# Tuning a nanobody against a translation elongation factor-like protein

The target is a translation elongation factor-like protein from Velamenicoccus archaeovorus.

Target sequence: MAEKEIGVISHYFGKVSVGIIALNDTLKAGETIHIKGAHDDFMQKVESMQIEHADVKEAKKGDAVGIKVAHPVHEHDKVYKIIA

Starting nanobody, numbered sequentially along its chain: QVKLQESGGGLVQPGESLTLSCAVSVRISSRFILGWYRQAPGKQREMVASISGSGGTYYLDSVKGRFTVSRDNTKNTVKLQMNSLKPEDTAIYYCNALYVYSGSWKQYWGQGTQVTVSS

Predicted structure:
Amino acid sequence: MAEKEIGVISHYFGKVSVGIIALNDTLKAGETIHIKGAHDDFMQKVESMQIEHADVKEAKKGDAVGIKVAHPVHEHDKVYKIIA
Amino acid sequence: QVKLQESGGGLVQPGESLTLSCAVSVRISSRFILGWYRQAPGKQREMVASISGSGGTYYLDSVKGRFTVSRDNTKNTVKLQMNSLKPEDTAIYYCNALYVYSGSWKQYWGQGTQVTVSS
Repeated sequence: MAEKEIGVISHYFGKVSVGIIALNDTLKAGETIHIKGAHDDFMQKVESMQIEHADVKEAKKGDAVGIKVAHPVHEHDKVYKIIA
Repeated sequence: QVKLQESGGGLVQPGESLTLSCAVSVRISSRFILGWYRQAPGKQREMVASISGSGGTYYLDSVKGRFTVSRDNTKNTVKLQMNSLKPEDTAIYYCNALYVYSGSWKQYWGQGTQVTVSS
């Protein structure tokens, strides 16, 4: 199963379990991501995404997108997208 | 409204160094994640480096060991030291600020500064 690095965790809002991804590639709702760092290693589906208080279905290179994360994440964890 | 202004771009030969600087129009606190992106001709913008409020850094793999990002909160500046420059580093370099507050976040972008590395 191939993966492509698409960004990095820029911030984690622990009380609401939201991770902010600074994207270096595109990401769409429904895609599966792998978050990996020194203390984190898990995969999850992206159910929904937000940019600056608005729900979006797609985010692009350079966007800072917020997603609900299944487990705590840390700044600079790498984010990969699963590619068929 | 946060405004970002880059400086320090130019034309250099391979192996040379440049320092990019970005002036931020507001006081930068630990709530700012600051960084640098670049866009080469015909390519999409990519993140090059970032530095968090706590001082943690991230680098694109192709620049790791050659580039250093730093911030000076007292001077409201972020810098990118670029060493051992290569032709593939040629791009417009953009300063970026991500402000995080109370479950909210907002990005700000500079206008860009051209870096050209020619043989």

All structures and effects on binding here are computer predictions, not measurements.

## Round 1: L98→A and S104→A

In the binder's CDR3 loop, L98 rests against target A64, and S104 hydrogen-bonds to target H53. What happens when both become alanine?

Result: The pair is expected to hurt badly, so the starting design remains the parent, the best design so far. No reliable binding pose emerges. Losing the packing, the hydrogen bond or both could be responsible.

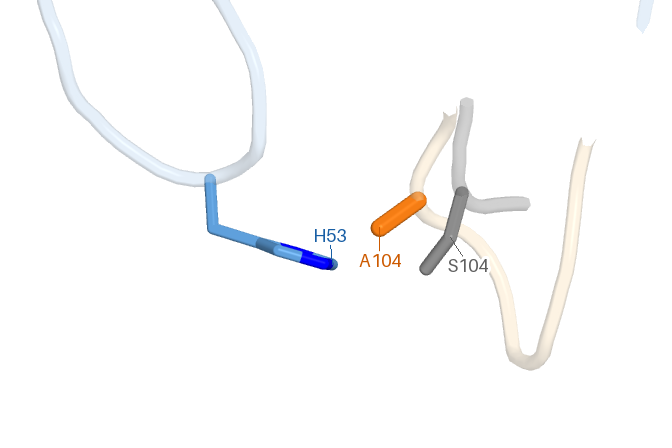
S104→A beside target H53, with the variant laid onto the parent's pose, the old side chain gray, the new one orange and the target blue. The close-ups each come from a single predicted structure, whose polar contacts are dashed; the text goes by what most predictions agree on, which may be fewer bonds.

## Round 2: S52→D and G103→K

Binder S52, in CDR2, hydrogen-bonds to target E75, while G103, in CDR3, grazes target F13. How do charged residues fare here?

Result: Together they are expected to hurt greatly, and the parent stays. The complex cannot be modelled with confidence. Aspartate may repel the acidic E75, but its effect cannot be separated from the lysine's.

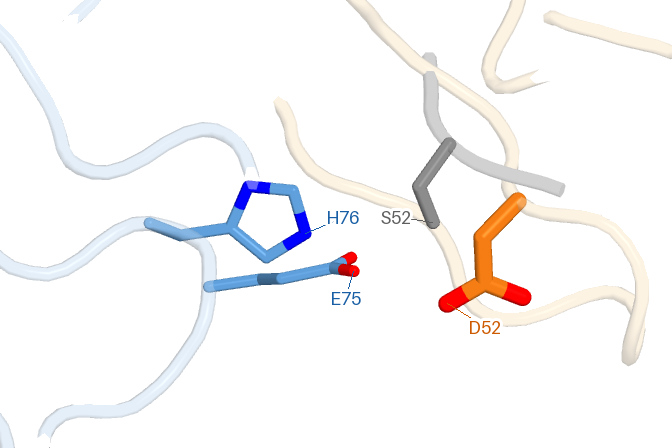
S52→D near target E75 and H76.

## Round 3: G103→Y

With no side chain, binder G103 only brushes target F13. What does a tyrosine do in its place?

Result: This mutation is expected to help, and the variant becomes the parent. Y103 lies against target F13, K15 and V16. Its ring probably covers nonpolar surface that glycine leaves exposed.

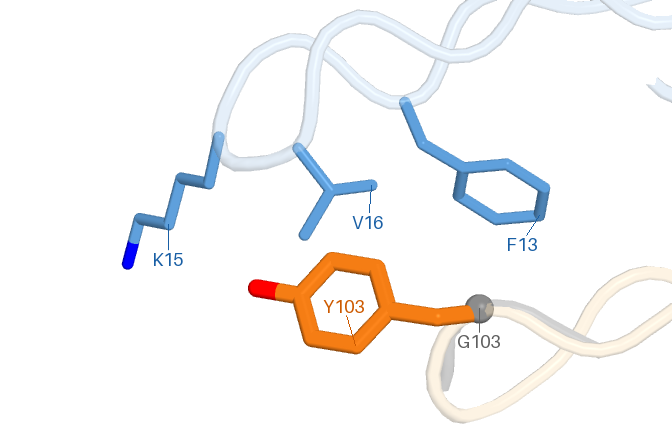
G103→Y with target F13, K15 and V16.

## Round 4: G56→K

Binder G56, in CDR2, makes marginal contact with target H76. Does a long, positive side chain change anything?

Result: Little change is expected, and the parent keeps glycine. K56 hydrogen-bonds to the backbone of target E75, but that bond may only repay the cost of restraining a flexible, well-hydrated side chain.

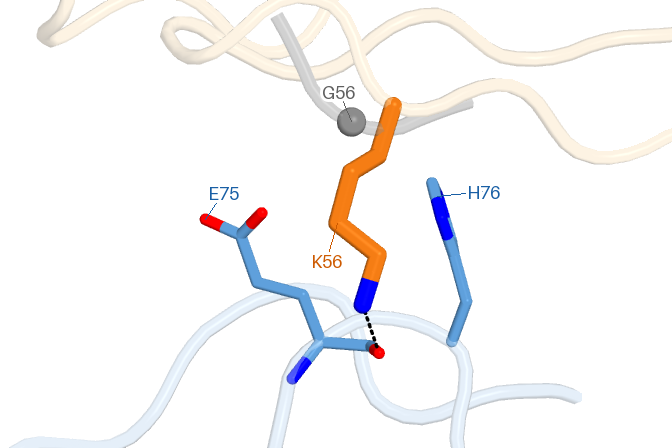
G56→K near target E75 and H76.

## Round 5: L98→I

Binder L98 touches target A64. What if isoleucine, the same size but branched closer to the backbone, takes over?

Result: Predicted binding is about the same, so leucine stays. I98 also touches A64, suggesting that either aliphatic shape fits.

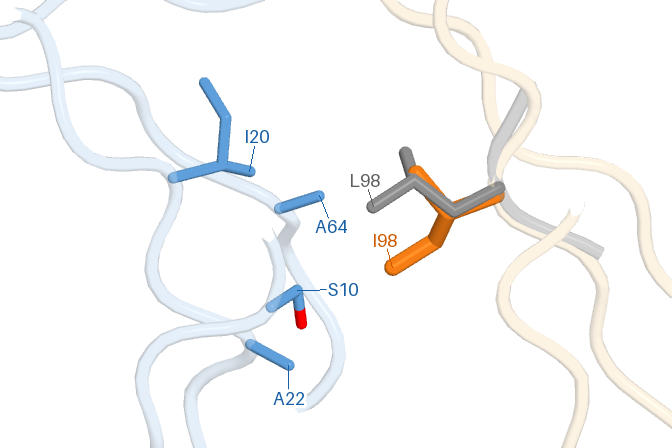
L98→I among target S10, I20, A22 and A64.

## Round 6: Y103→S and Q107→R

Binder Y103 covers target F13, K15 and V16. Q107, also in CDR3, rests on target A64, hydrogen-bonds to the backbones of G62 and A64, and bonds to target E52 through its own backbone. What follows from shortening one residue and lengthening the other?

Result: The combination is expected to hurt severely and is dropped. It yields no trustworthy pose. Serine may give up the ring's packing and arginine may disrupt the backbone bonds, though neither is tested alone.

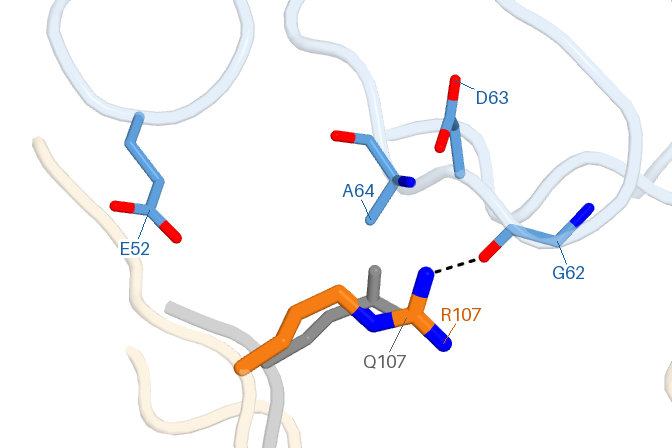
Q107→R with target E52, G62, D63 and A64.

## Round 7: L98→Y

Binder L98 sets an aliphatic side chain against target A64. How does an aromatic ring bearing a hydroxyl compare?

Result: Tyrosine is expected to hurt a great deal, and the parent is unchanged. With no dependable pose to inspect, a plausible guess is that the ring is too bulky for a space that accepts leucine or isoleucine.

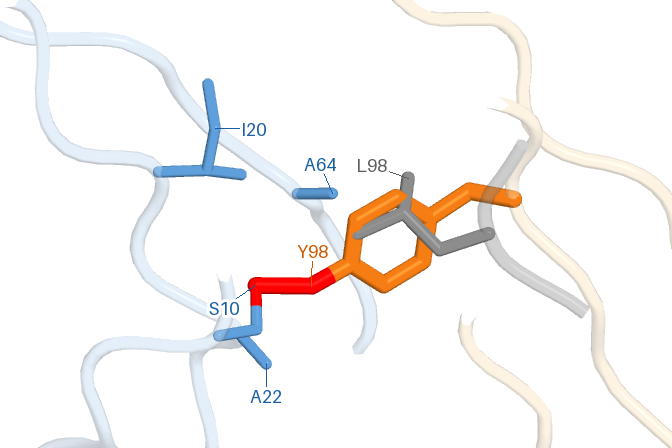
L98→Y among target S10, I20, A22 and A64.

## Round 8: I28→L and S104→T

Binder I28, in CDR1, has no consistent contact with the target, and in this parent S104 only skims target F13 and H53. What do two conservative mutations do?

Result: They are expected to help, and both enter the parent. T104 hydrogen-bonds to H53 and packs against it, while L28 still has no lasting target contact. Threonine's methyl group may steady the interaction, but an indirect contribution from L28 cannot be excluded.

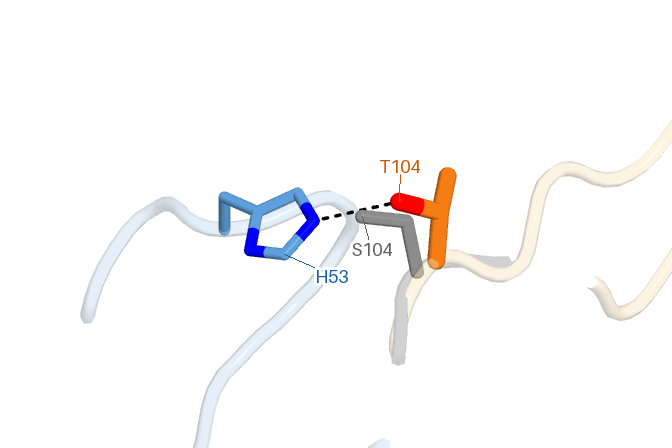
S104→T beside target H53.

## Round 9: G56→K

Binder G56 still lies just within reach of target H76. Does lysine behave differently in the updated parent?

Result: Again it is expected to make no real difference, and it is not kept. K56 only brushes target E75 and H76, so it probably remains mostly in solvent.

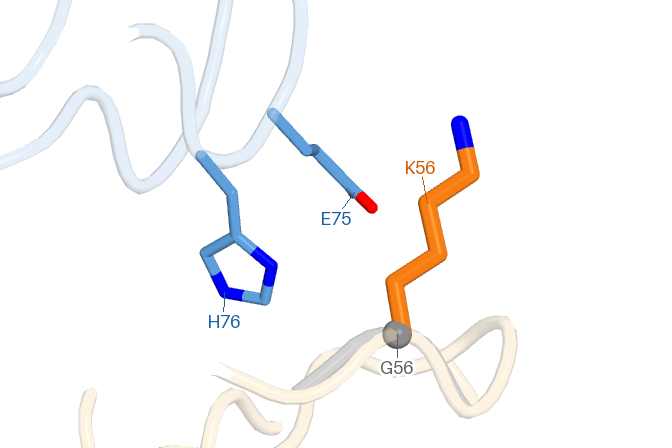
G56→K alongside target E75 and H76.

## Round 10: I33→K

Binder I33, in CDR1, makes faint contact with target S10. What happens when this hydrophobic residue becomes longer and positively charged?

Result: The mutation is expected to help greatly and is carried forward. K33 forms a salt bridge with target E75, hydrogen-bonds to target H11 and the S10 backbone, and packs along H11 and E75. Lysine seems to supply the reach and charge this polar patch favors.

Other contacts shift too. In the binder's framework, Q39 gains a hydrogen bond to target K61, and R45 bonds through its backbone to target N24, although its charge now sits near the positive K61. Binder M47 leaves target A22 and N24, and binder S52 loses its bond to E75.

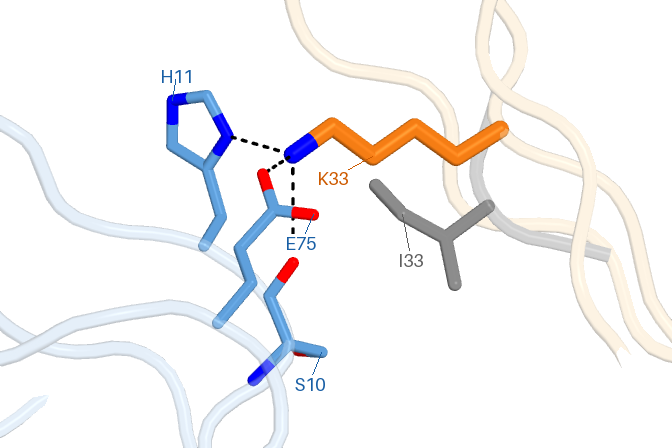
I33→K with target S10, H11 and E75.

## Round 11: Y58→L

Binder Y58, in CDR2, leans on target H76. What comes of trading its ring for leucine?

Result: The trade is expected to hurt, so tyrosine stays. L58 touches target E75 and H76, and some packing appears elsewhere, but binder Q39 and Q107 lose hydrogen bonds to target K61 and the D63 backbone, respectively. A flat ring may suit the histidine better and help hold the binder's orientation.

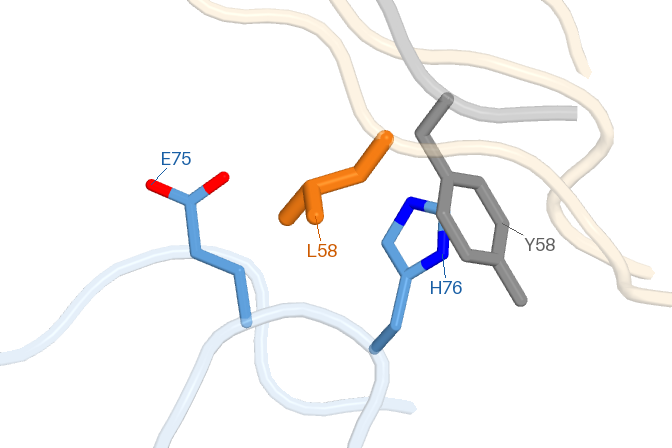
Y58→L beside target E75 and H76.

## Round 12: L98→F

In the current parent, binder L98 sits against target S10. How does phenylalanine, a ring without tyrosine's hydroxyl, fare?

Result: It is expected to hurt sharply, and leucine remains. F98 reaches target S10, H11 and I20, while binder K33 loses its hydrogen bond and packing with H11. The ring appears to crowd out a useful neighbor, which points to bulk as the problem shared with tyrosine.

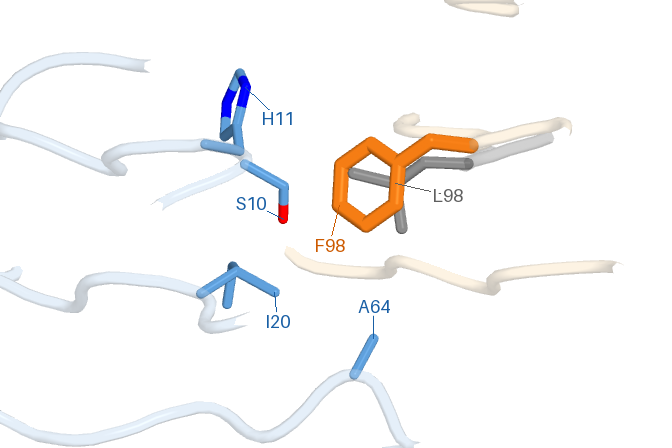
L98→F among target S10, H11, I20 and A64.

## Round 13: K106→H

Binder K106, in CDR3, lies along target E52 and forms a salt bridge with it. What changes with histidine?

Result: Histidine is expected to hurt, leaving the parent as it is. H106 touches E52 and hydrogen-bonds to it, but the salt bridge is gone, as is binder Q107's bond to the target D63 backbone. Mostly uncharged at neutral pH, histidine is probably a poorer partner for glutamate.

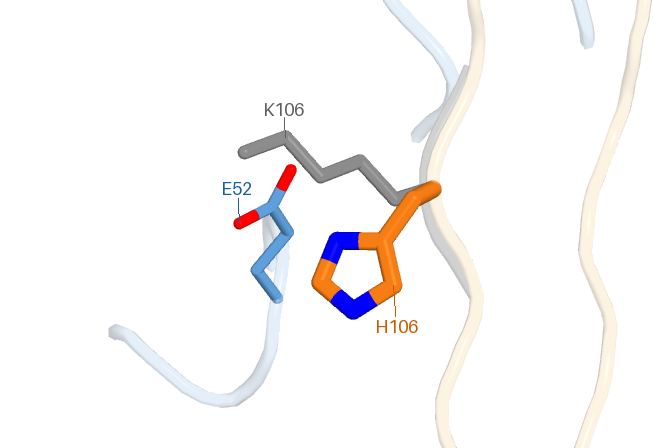
K106→H beside target E52.

## Round 14: Y103→H and W105→T

Binder Y103 contacts target F13 and V16. Its CDR3 neighbor W105 spreads over target F13, I20, Q50, A64 and G66 and hydrogen-bonds to the A64 backbone. What if both become smaller?

Result: This pair is expected to hurt heavily and is set aside. H103 retains the F13 and V16 contacts, but T105 reaches only F13 and I20 and lacks the backbone bond. New contacts from the loop to target E52 and H53 do not compensate. Losing the broad tryptophan ring is the likelier cause, though this round does not isolate it.

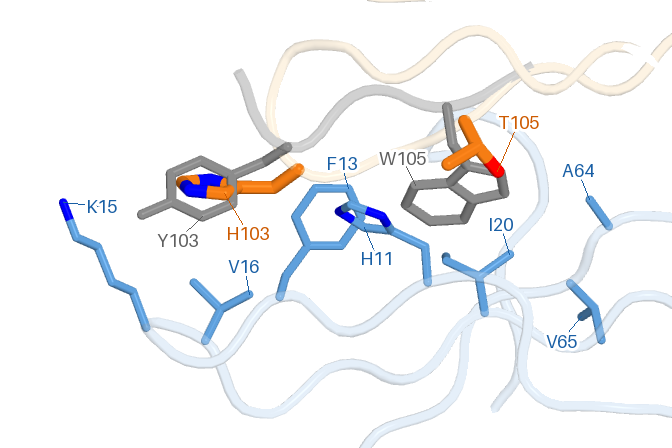
W105→T and Y103→H with target H11, F13, K15, V16, I20, A64 and V65.

## Round 15: S50→F

Binder S50, in CDR2, scarcely meets target H76. What does a large hydrophobic side chain do here?

Result: Phenylalanine is expected to hurt badly, so serine is retained. F50 presses on target S10 and H76, and the framework gains some packing. However, hydrogen bonds vanish from binder K33 to the S10 backbone, from Q39 to target K61 and from R45 to target N24. The ring may wedge the binder into a less favorable position.

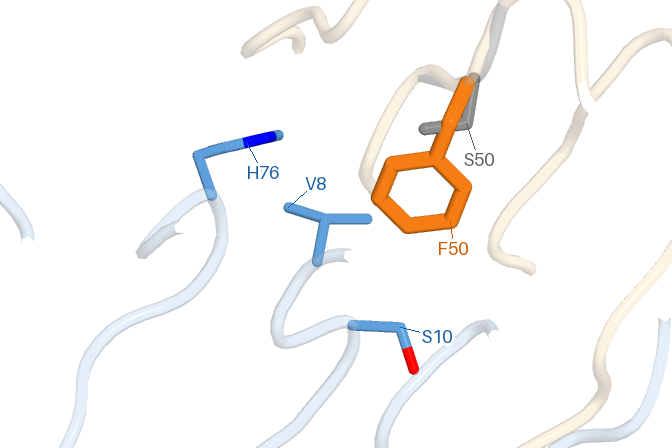
S50→F near target V8, S10 and H76, with the parent laid onto the variant's pose.

## Round 16: Y103→M

Binder Y103 lays its ring against target F13 and V16. How does flexible methionine compare?

Result: The swap is expected neither to help nor to hurt appreciably, and tyrosine stays. M103 keeps both contacts, and its backbone hydrogen-bonds to target H53. Nonpolar coverage seems to matter more here than aromaticity.

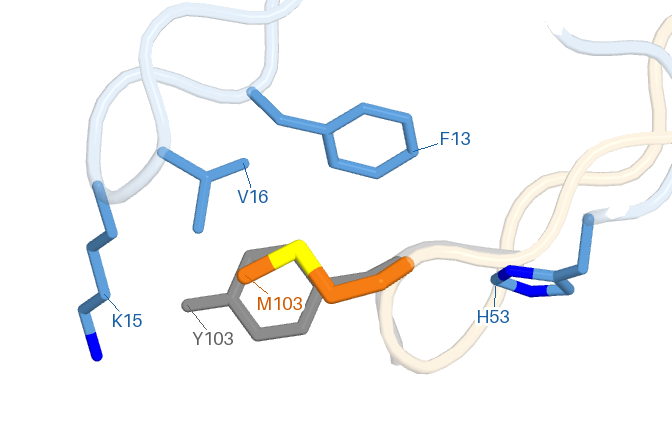
Y103→M with target F13, K15, V16 and H53.

## Round 17: V100→A

Binder V100, in CDR3, nestles against target H11 and F13. What is the effect of trimming it to alanine?

Result: This small mutation is expected to hurt greatly, and the parent stands. A100 touches H11 but no longer F13. The hydrogen bonds lost in round 15 disappear again, while binder M47 and Y58 pick up other contacts. Valine may brace the binder in a pose that the wider interface depends on.

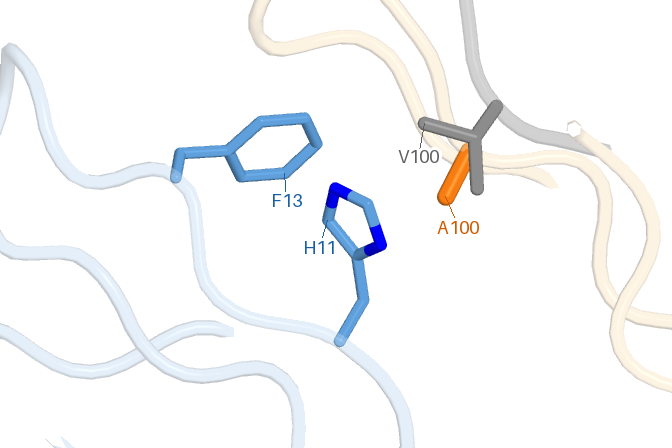
V100→A beside target H11 and F13.

## What this target wants from a binder

The best design overall comes from round 10. It carries I28→L, I33→K, G103→Y and S104→T, and is predicted to bind far better than the start, with a confidently modelled interface.

Final sequence: QVKLQESGGGLVQPGESLTLSCAVSVRLSSRFKLGWYRQAPGKQREMVASISGSGGTYYLDSVKGRFTVSRDNTKNTVKLQMNSLKPEDTAIYYCNALYVYSYTWKQYWGQGTQVTVSS

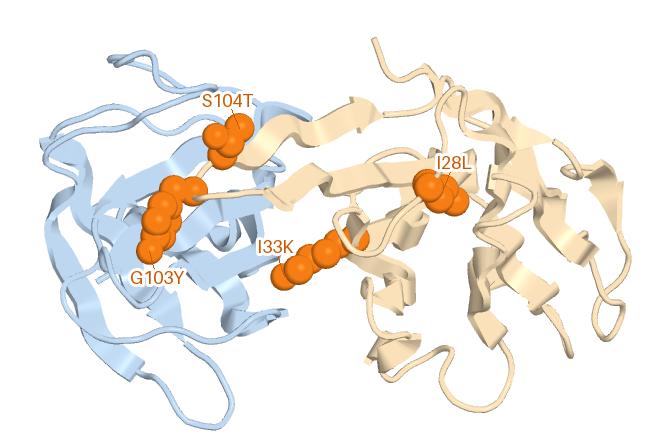
The whole final complex, with the target pale blue, the binder pale orange and side chains that differ from the start as orange spheres.

The predictions favor a CDR3 that covers the target's nonpolar surface around F13, V16, I20 and A64. On the binder, that means valine at 100, a sizeable residue such as tyrosine or methionine at 103, and probably tryptophan at 105. Position 98 does best with leucine or isoleucine.

Around that core, they favor lysines at binder positions 33 and 106, paired with target E75 and E52, and tyrosine at 58 against target H76. Binder T104 hydrogen-bonds to target H53, and Q107 to the target's backbone near G62, although both positions are tested only in paired mutations.

They disfavor aromatic bulk at binder positions 50 and 98, trimming V100, and giving up the ring at 58 or the charge at 106. Lysine at 56 offers no predicted gain. Several poorer variants add contacts at the mutated site while losing hydrogen bonds elsewhere, so judge each new side chain by what happens across the whole modelled interface.